# Tuning a minibinder against a CHRD domain-containing protein

The binder covers a face of β-strands and their flanking loops on a CHRD domain-containing protein from Erythrobacteraceae. This surface combines exposed phenylalanines with many acidic side chains.

Target sequence: MSARFRTAAAACAAFGLAAAPAMSGAAAQEVEPSNKAFVFASLDGEQVPGGGSDEGFADFSAEIDLLTGELCYSFSAGGVEMTAAHIHKGKPGESGEPVMTLSLTDEREQTCETVQLSLAKAIGGKPGNYYVNLHTAEFPGGAIRGQLEE

Starting binder, 92 residues: QNLSLKSELPEPLQLPTNLIASSAGKGERERRREDLLEGYDPDEEYSIEELIDLIREKGSKYLTEEQIEKLLKHFRKMYERYKKMEEKERRR

In silico complex, binder last:
Amino acid sequence: MSARFRTAAAACAAFGLAAAPAMSGAAAQEVEPSNKAFVFASLDGEQVPGGGSDEGFADFSAEIDLLTGELCYSFSAGGVEMTAAHIHKGKPGESGEPVMTLSLTDEREQTCETVQLSLAKAIGGKPGNYYVNLHTAEFPGGAIRGQLEE
Amino acid sequence: QNLSLKSELPEPLQLPTNLIASSAGKGERERRREDLLEGYDPDEEYSIEELIDLIREKGSKYLTEEQIEKLLKHFRKMYERYKKMEEKERRR
Repeated sequence: MSARFRTAAAACAAFGLAAAPAMSGAAAQEVEPSNKAFVFASLDGEQVPGGGSDEGFADFSAEIDLLTGELCYSFSAGGVEMTAAHIHKGKPGESGEPVMTLSLTDEREQTCETVQLSLAKAIGGKPGNYYVNLHTAEFPGGAIRGQLEE
Repeated sequence: QNLSLKSELPEPLQLPTNLIASSAGKGERERRREDLLEGYDPDEEYSIEELIDLIREKGSKYLTEEQIEKLLKHFRKMYERYKKMEEKERRR
């Protein structure tokens, strides 16, 4: 019974101070100050205004270099036979103009393209104003779409 | 590059080496991809817990904590979709 109060006071104070500096030191990595933004989208037909493919889905990922305008992206898709893909400006439920044509790629293959810096900064800064749209022969206006998010 | 309806499941989730490596300039990306693949077999199917651990361990070398958390948030969404599709396929 008497052991409780002596151990709690001294031990807790000592280890907390030493551990905190060591954990900060573990952040010594090859990480550079980031001028790049990640954006992602989960695409499905439910997000298509008026309805899209019931079977189709895709995941989109990209890294945007906010200093150069380089945008590197890839798809992972299923249940669709894509004929075209775009990034559009538009909020959920809205249809807007395409701002970028995307190259269709195999699973996990990455494509890098340079866009205007103003566009790169707009997408990276407010990705929720943009969506990815994938077209098929059955759905030429878009089979699946998803908002970009960070 | 048309995905066939014959394969109704996405490929199993993998360590996102391209995304993690692309945080660097072109000349450094290939070295980072090779480093990220060390001890990792892309043909093996990993559990979600193993993949989360790999992303944190290998990603922390190249990504900020904020970038890792964003990547993991999206990765968990992909896993939940994969799990739902896997369950649907078993019930056919």

At the outset, binder helices 1 and 4 lie over target F38 and F40, while the binder's N-terminal loop runs past target F57, E107 and R108. All structures and outcomes here come from comparing computed models, and none is measured. Each variant mutates the template, meaning the best binder so far, and is judged against it.

## 1. Positions 5 and 32

As a result of L to T at position 5 and R to E at position 32, predicted affinity decreases. Threonine, like leucine, only brushes the target loop around V80. E32 gives up arginine's faint contact with target E30, perhaps through charge repulsion, and binder S22 and S23 lose their hydrogen bonds to target E63.

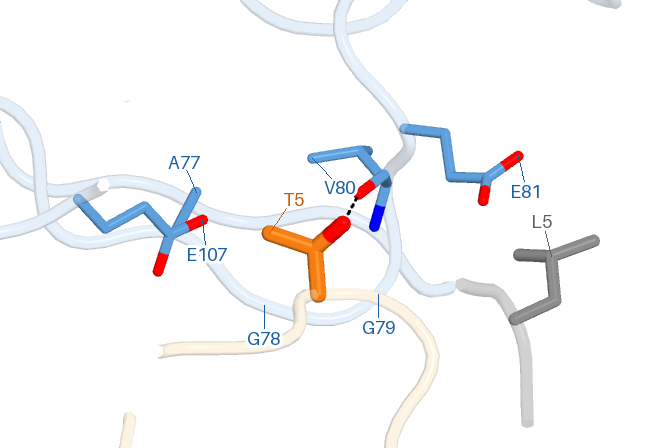
L to T at position 5, with the old side chain gray, the new one orange, and target A77 to E81 and E107 blue. The close-ups each come from a single predicted structure, whose polar contacts are dashed; the text counts only contacts that most of the models share.

## 2. Positions 5 and 62

Here we model L to M at position 5 with Y to Q at position 62, and the pair appears to impair binding. Y62 rests against target E30, whereas neither new side chain finds a lasting partner. The binder shifts, and its L19 comes off target F38.

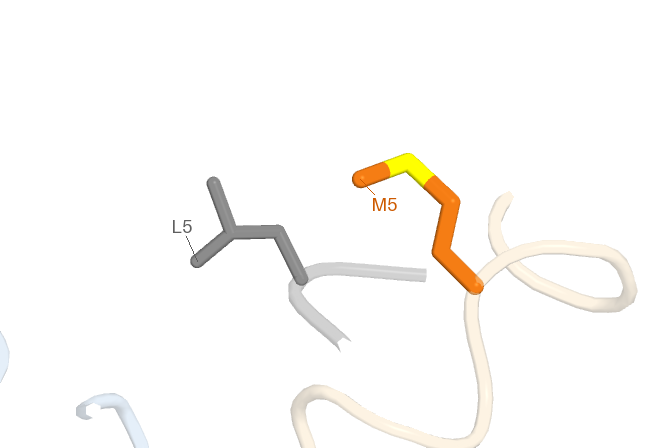
L to M at position 5, with no target residue near enough to draw.

## 3. Positions 15, 23 and 59

With L to M at position 15, S to A at position 23 and G to A at position 59, the predicted hold is looser than the template's. Only position 23 touches the target, trading backbone hydrogen bonds with K36 and E63 for packing against F38. The binder moves, and its N18 lets go of target R108 and Q110.

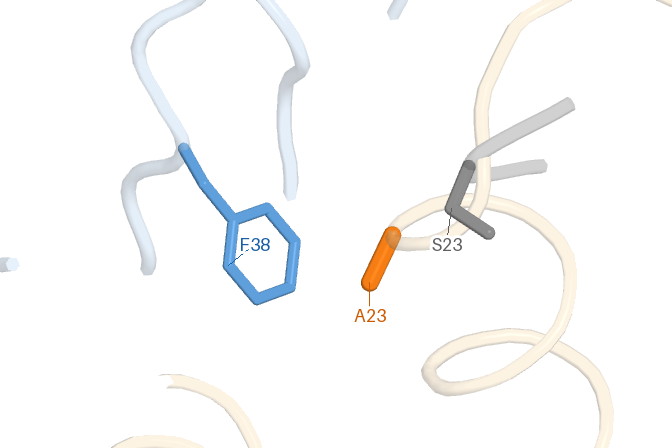
S to A at position 23, beside target F38.

## 4. Positions 11, 22 and 81

Combining E to Q at position 11, S to I at position 22 and R to T at position 81 is a predicted loss for binding. Each removes polar contacts with the target: Q11 loses the salt bridge to R108, I22 the hydrogen bonds to K36 and E63, and T81 the salt bridge to D59. The pose changes, and any of the three could be responsible.

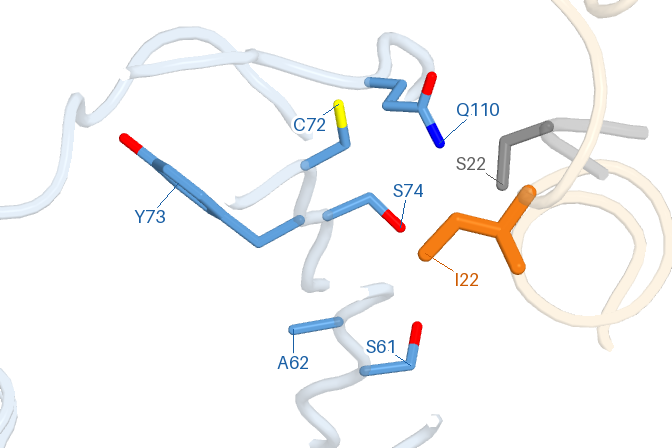
S to I at position 22, near target A62, C72 and Q110.

## 5. Positions 8 and 19

The variant with E to D at position 8 and L to A at position 19 looks like a worse binder in the model. L19 nestles among target F38, F40, A62 and E63, but alanine reaches only F38. Since D8 merely grazes the target, lost hydrophobic packing is the likelier cause.

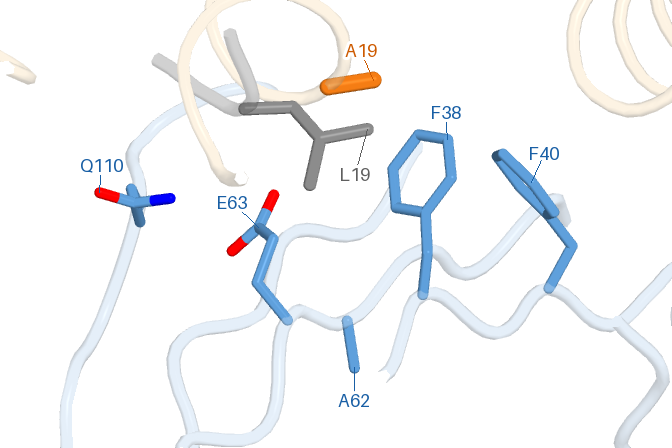
L to A at position 19, among target F38, F40, A62 and E63.

## 6. Positions 33 and 74

Predicted binding after R to N at position 33 and H to V at position 74 is much weaker. In the template, H74 lies against target F40 and R33 just skims target Q110. Valine may be too short to replace the ring, but the variant cannot be placed reliably, so its contacts are unknown.

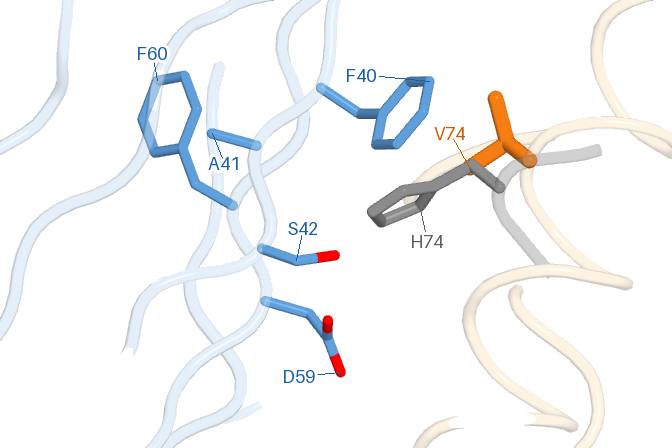
H to V at position 74, near target F40, S42 and D59.

## 7. Positions 11 and 23

With E to P at position 11 and S to A at position 23, predicted affinity increases. Proline still touches target R108, giving up the salt bridge but removing a negative charge beside target E107. A23 meets target F38, while binder S22 and R81 gain hydrogen bonds to target Q110 and S42. A23 also appears in the weaker variant 3, so we cannot credit it alone. Both mutations enter the template.

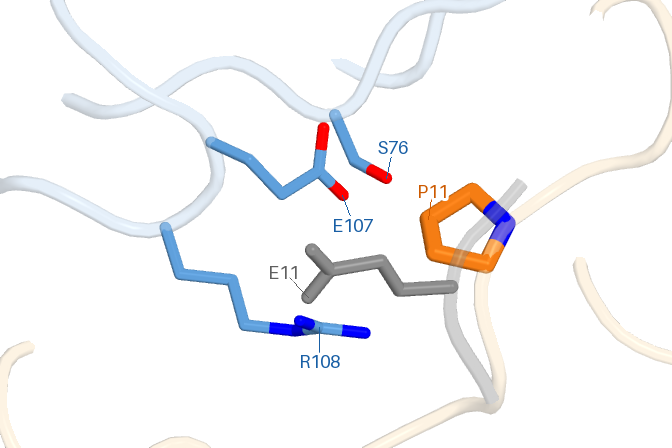
E to P at position 11, with target S76, E107 and R108.

## 8. Positions 10, 19 and 73

This model carries P to M at position 10, L to I at position 19 and K to R at position 73, which appear to impair binding severely. M10 stays on target F57, and R73 hydrogen-bonds to the backbone of target E150. Isoleucine touches target F38, F40 and S61 but misses A62 and E63, suggesting that shape matters here. The binder shifts and breaks its R29 salt bridge to target E70.

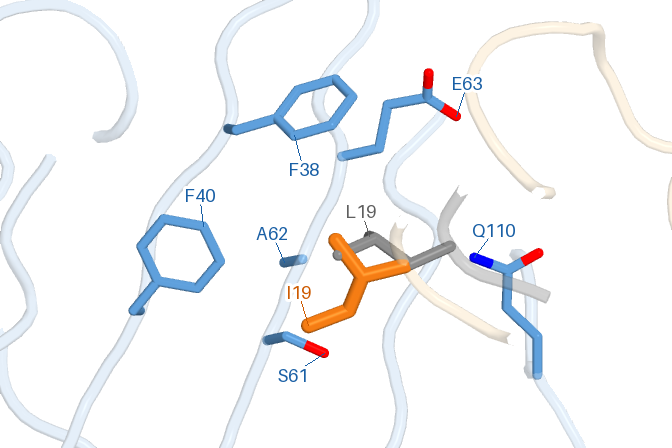
L to I at position 19, among target F38, F40, S61, A62 and E63.

## 9. Positions 7, 71 and 92

After S to T at position 7, L to F at position 71 and R to M at position 92, the computed hold is far looser. T7 has no steady partner, and M92 forfeits a salt bridge to target E55. F71 touches target F40 as leucine does, though its bulk may contribute to the shift that takes binder N18 off target Q110.

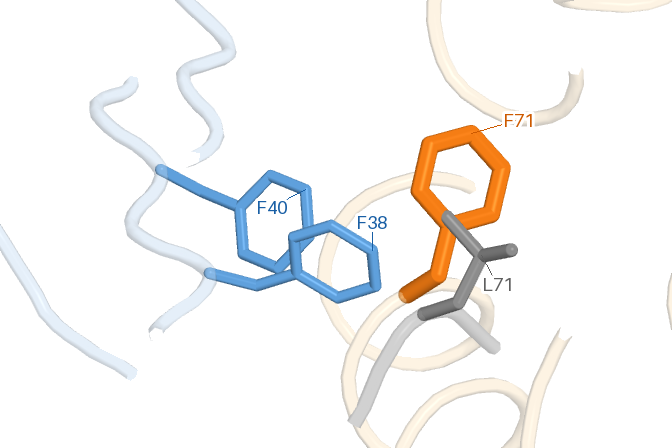
L to F at position 71, beside target F38 and F40.

## 10. Positions 19 and 88

Pairing L to A at position 19 with K to R at position 88 is a large predicted loss for binding. The model finds no reliable placement for this variant. In the template K88 hardly reaches target D54, so, as in variant 5, suspicion falls on removing the well-packed leucine.

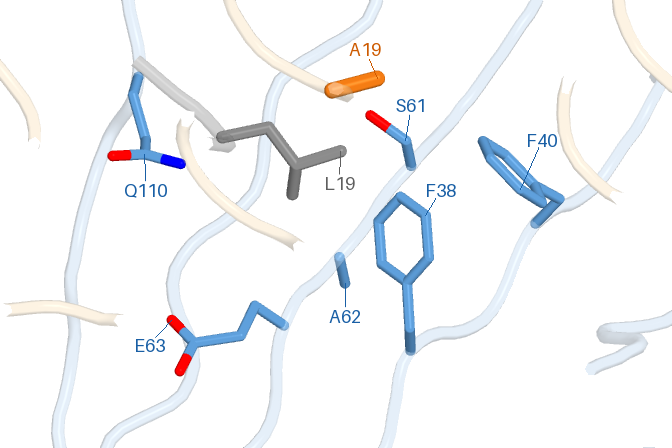
L to A at position 19, with target F38, F40, A62 and E63.

## 11. Positions 23 and 71

The variant with A to L at position 23 and L to V at position 71 is predicted to be a much worse binder. L23 still touches target F38, but the shorter V71 loses target F40, and the displaced binder leaves target Q110 without its N18 contacts. Extra bulk at one site or too little at the other could explain this.

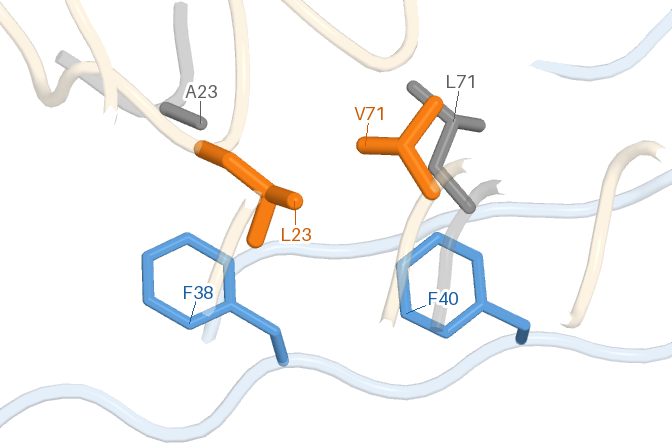
A to L at position 23 and L to V at position 71, with target F38 and F40.

## 12. Positions 18 and 23

Binding after N to F at position 18 and A to N at position 23 is expected to be weaker. N18 hydrogen-bonds to target R108 and Q110, whereas phenylalanine joins target F38 and F40 in an altered pose. N23 leaves that aromatic patch, and binder S22 loses hydrogen bonds to target E63 and Q110. The new packing apparently fails to repay these losses.

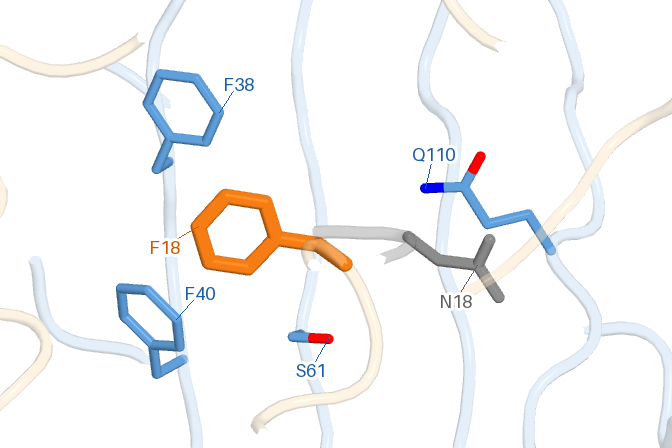
N to F at position 18, near target F38, F40, S61 and Q110.

## 13. Positions 8, 71 and 92

As a result of E to D at position 8, L to W at position 71 and R to E at position 92, computed affinity decreases. D8 withdraws from target E55, and E92 cannot keep arginine's salt bridge to it. Tryptophan spans target F40 and S61, but the binder shifts and its N18 loses a hydrogen bond to target Q110.

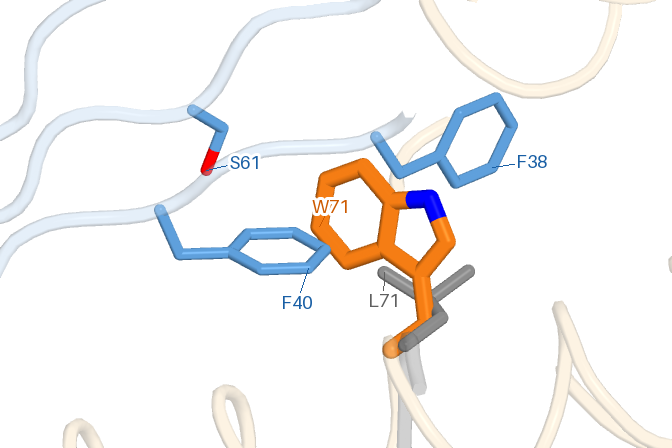
L to W at position 71, with target F38, F40 and S61.

## 14. Positions 11 and 74

Next we model P to E at position 11 with H to Q at position 74, and binding appears to suffer. Glutamine keeps the contact with target F40. Glutamate returns a negative charge to the vicinity of target E107 without recovering the R108 salt bridge, so repulsion is a plausible contributor.

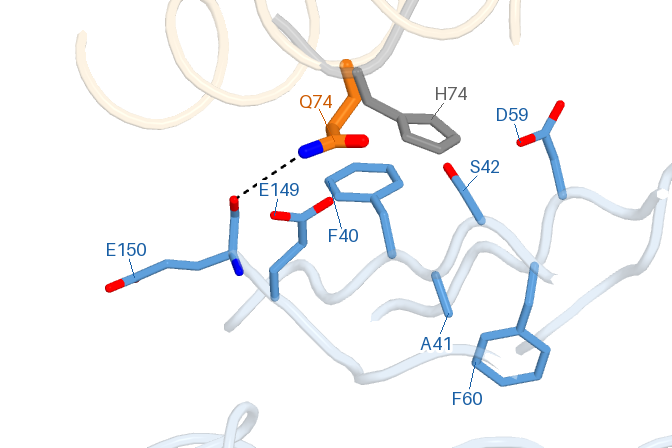
H to Q at position 74, near target F40, D59 and E149.

## 15. Positions 15 and 34

With L to M at position 15 and E to R at position 34, the predicted hold is firmer. Neither position has a steady target contact before or after, so direct contacts do not explain it. Elsewhere, binder D43 gains a salt bridge to target R108, while binder R81 loses its hydrogen bond to target S42. Both mutations are carried forward.

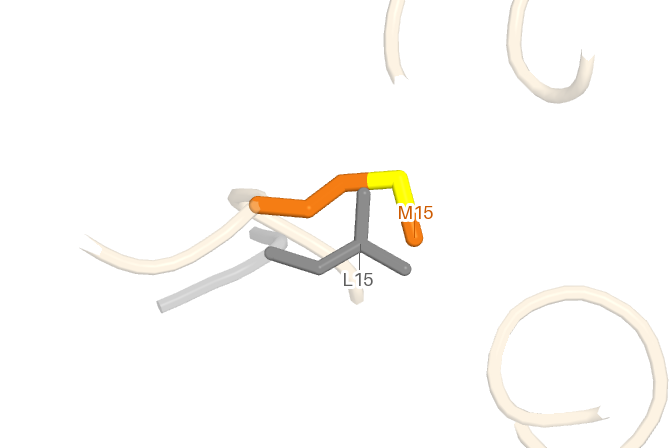
L to M at position 15, with no target residue near enough to draw.

## 16. Positions 8, 14 and 71

Together, E to N at position 8, Q to I at position 14 and L to I at position 71 are a predicted gain for binding. Neutral N8 hydrogen-bonds to target E55, which glutamate would tend to repel. I14 lies against target E107, where glutamine only brushes R108, and position 71 switches from target F40 to F38. Binder K26 also gains a salt bridge to target E70. The contributions cannot be separated, and all three mutations join the template.

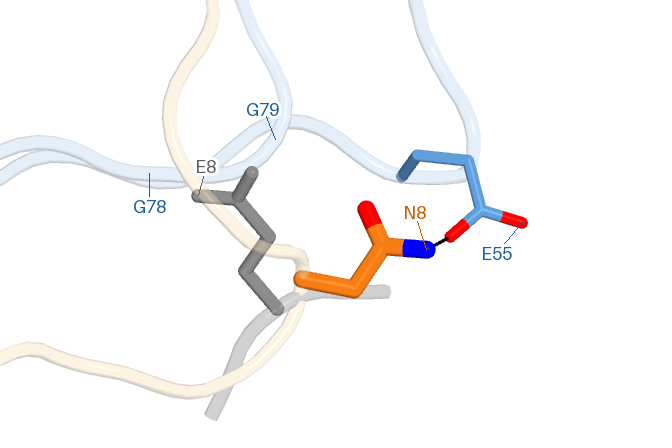
E to N at position 8, with target E55, G78 and G79.

## 17. Positions 10 and 71

The variant with P to A at position 10 and I to Y at position 71 looks like a far worse binder in the model. A10 exchanges packing against target F57 for a backbone hydrogen bond to S76, and Y71 contacts target F40 instead of F38. Binder P11 and I14 both come off target E107, perhaps because the loop needs proline's rigidity.

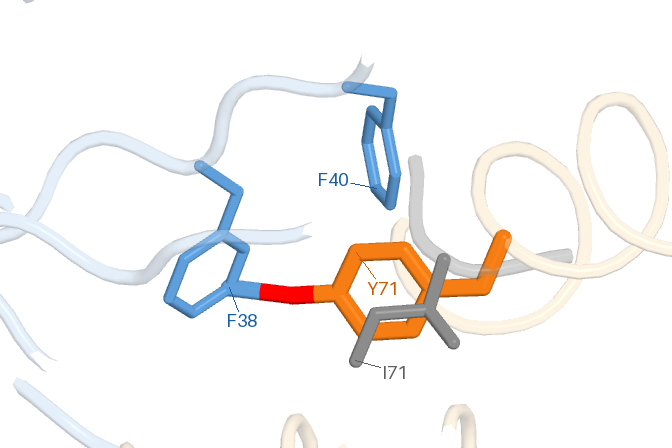
I to Y at position 71, beside target F38 and F40.

## What this target wants from a binder

The best design is variant 16, predicted to bind far better than the start, with a confidently modelled interface. It carries N8, P11, I14, M15, A23, R34 and I71.

Final sequence: QNLSLKSNLPPPLIMPTNLIASAAGKGERERRRRDLLEGYDPDEEYSIEELIDLIREKGSKYLTEEQIEKILKHFRKMYERYKKMEEKERRR

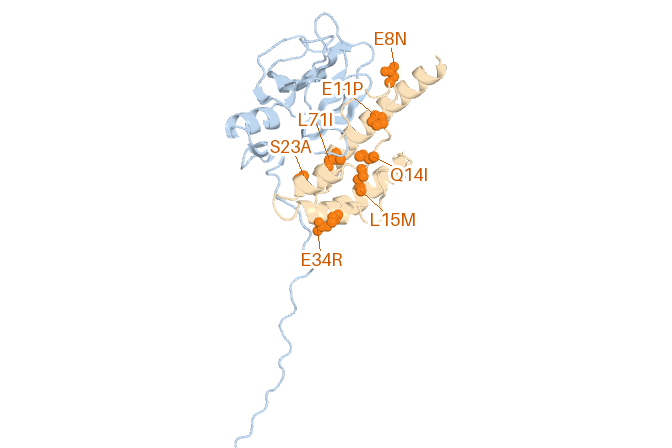
The final complex, with the target pale blue, the binder pale orange and side chains that differ from the start as orange spheres.

Because mutations always come in groups, preferences at single positions are inferences. The predictions favor a closely fitted cover for target F38 and F40, made of leucine at binder position 19, alanine at 23, isoleucine at 71 and histidine at 74. Every variant with alanine or isoleucine at 19, or with valine or an aromatic ring at 71, fares worse.

Around that core, they favor small polar side chains at binder positions 18 and 22, where asparagine and serine hydrogen-bond to target R108, Q110 and E63. Basic binder residues meet the acidic rim: K26 and R29 pair with target E70, K77 with E149, and R81 with D44 and D59. In the binder's N-terminal loop, they favor P10 against target F57 and uncharged residues at 8, 11 and 14 beside target E55 and E107.

The predictions argue against placing acids near the target's acids, and against new contacts that come at the price of displacing helix 1 from its hydrogen bonds.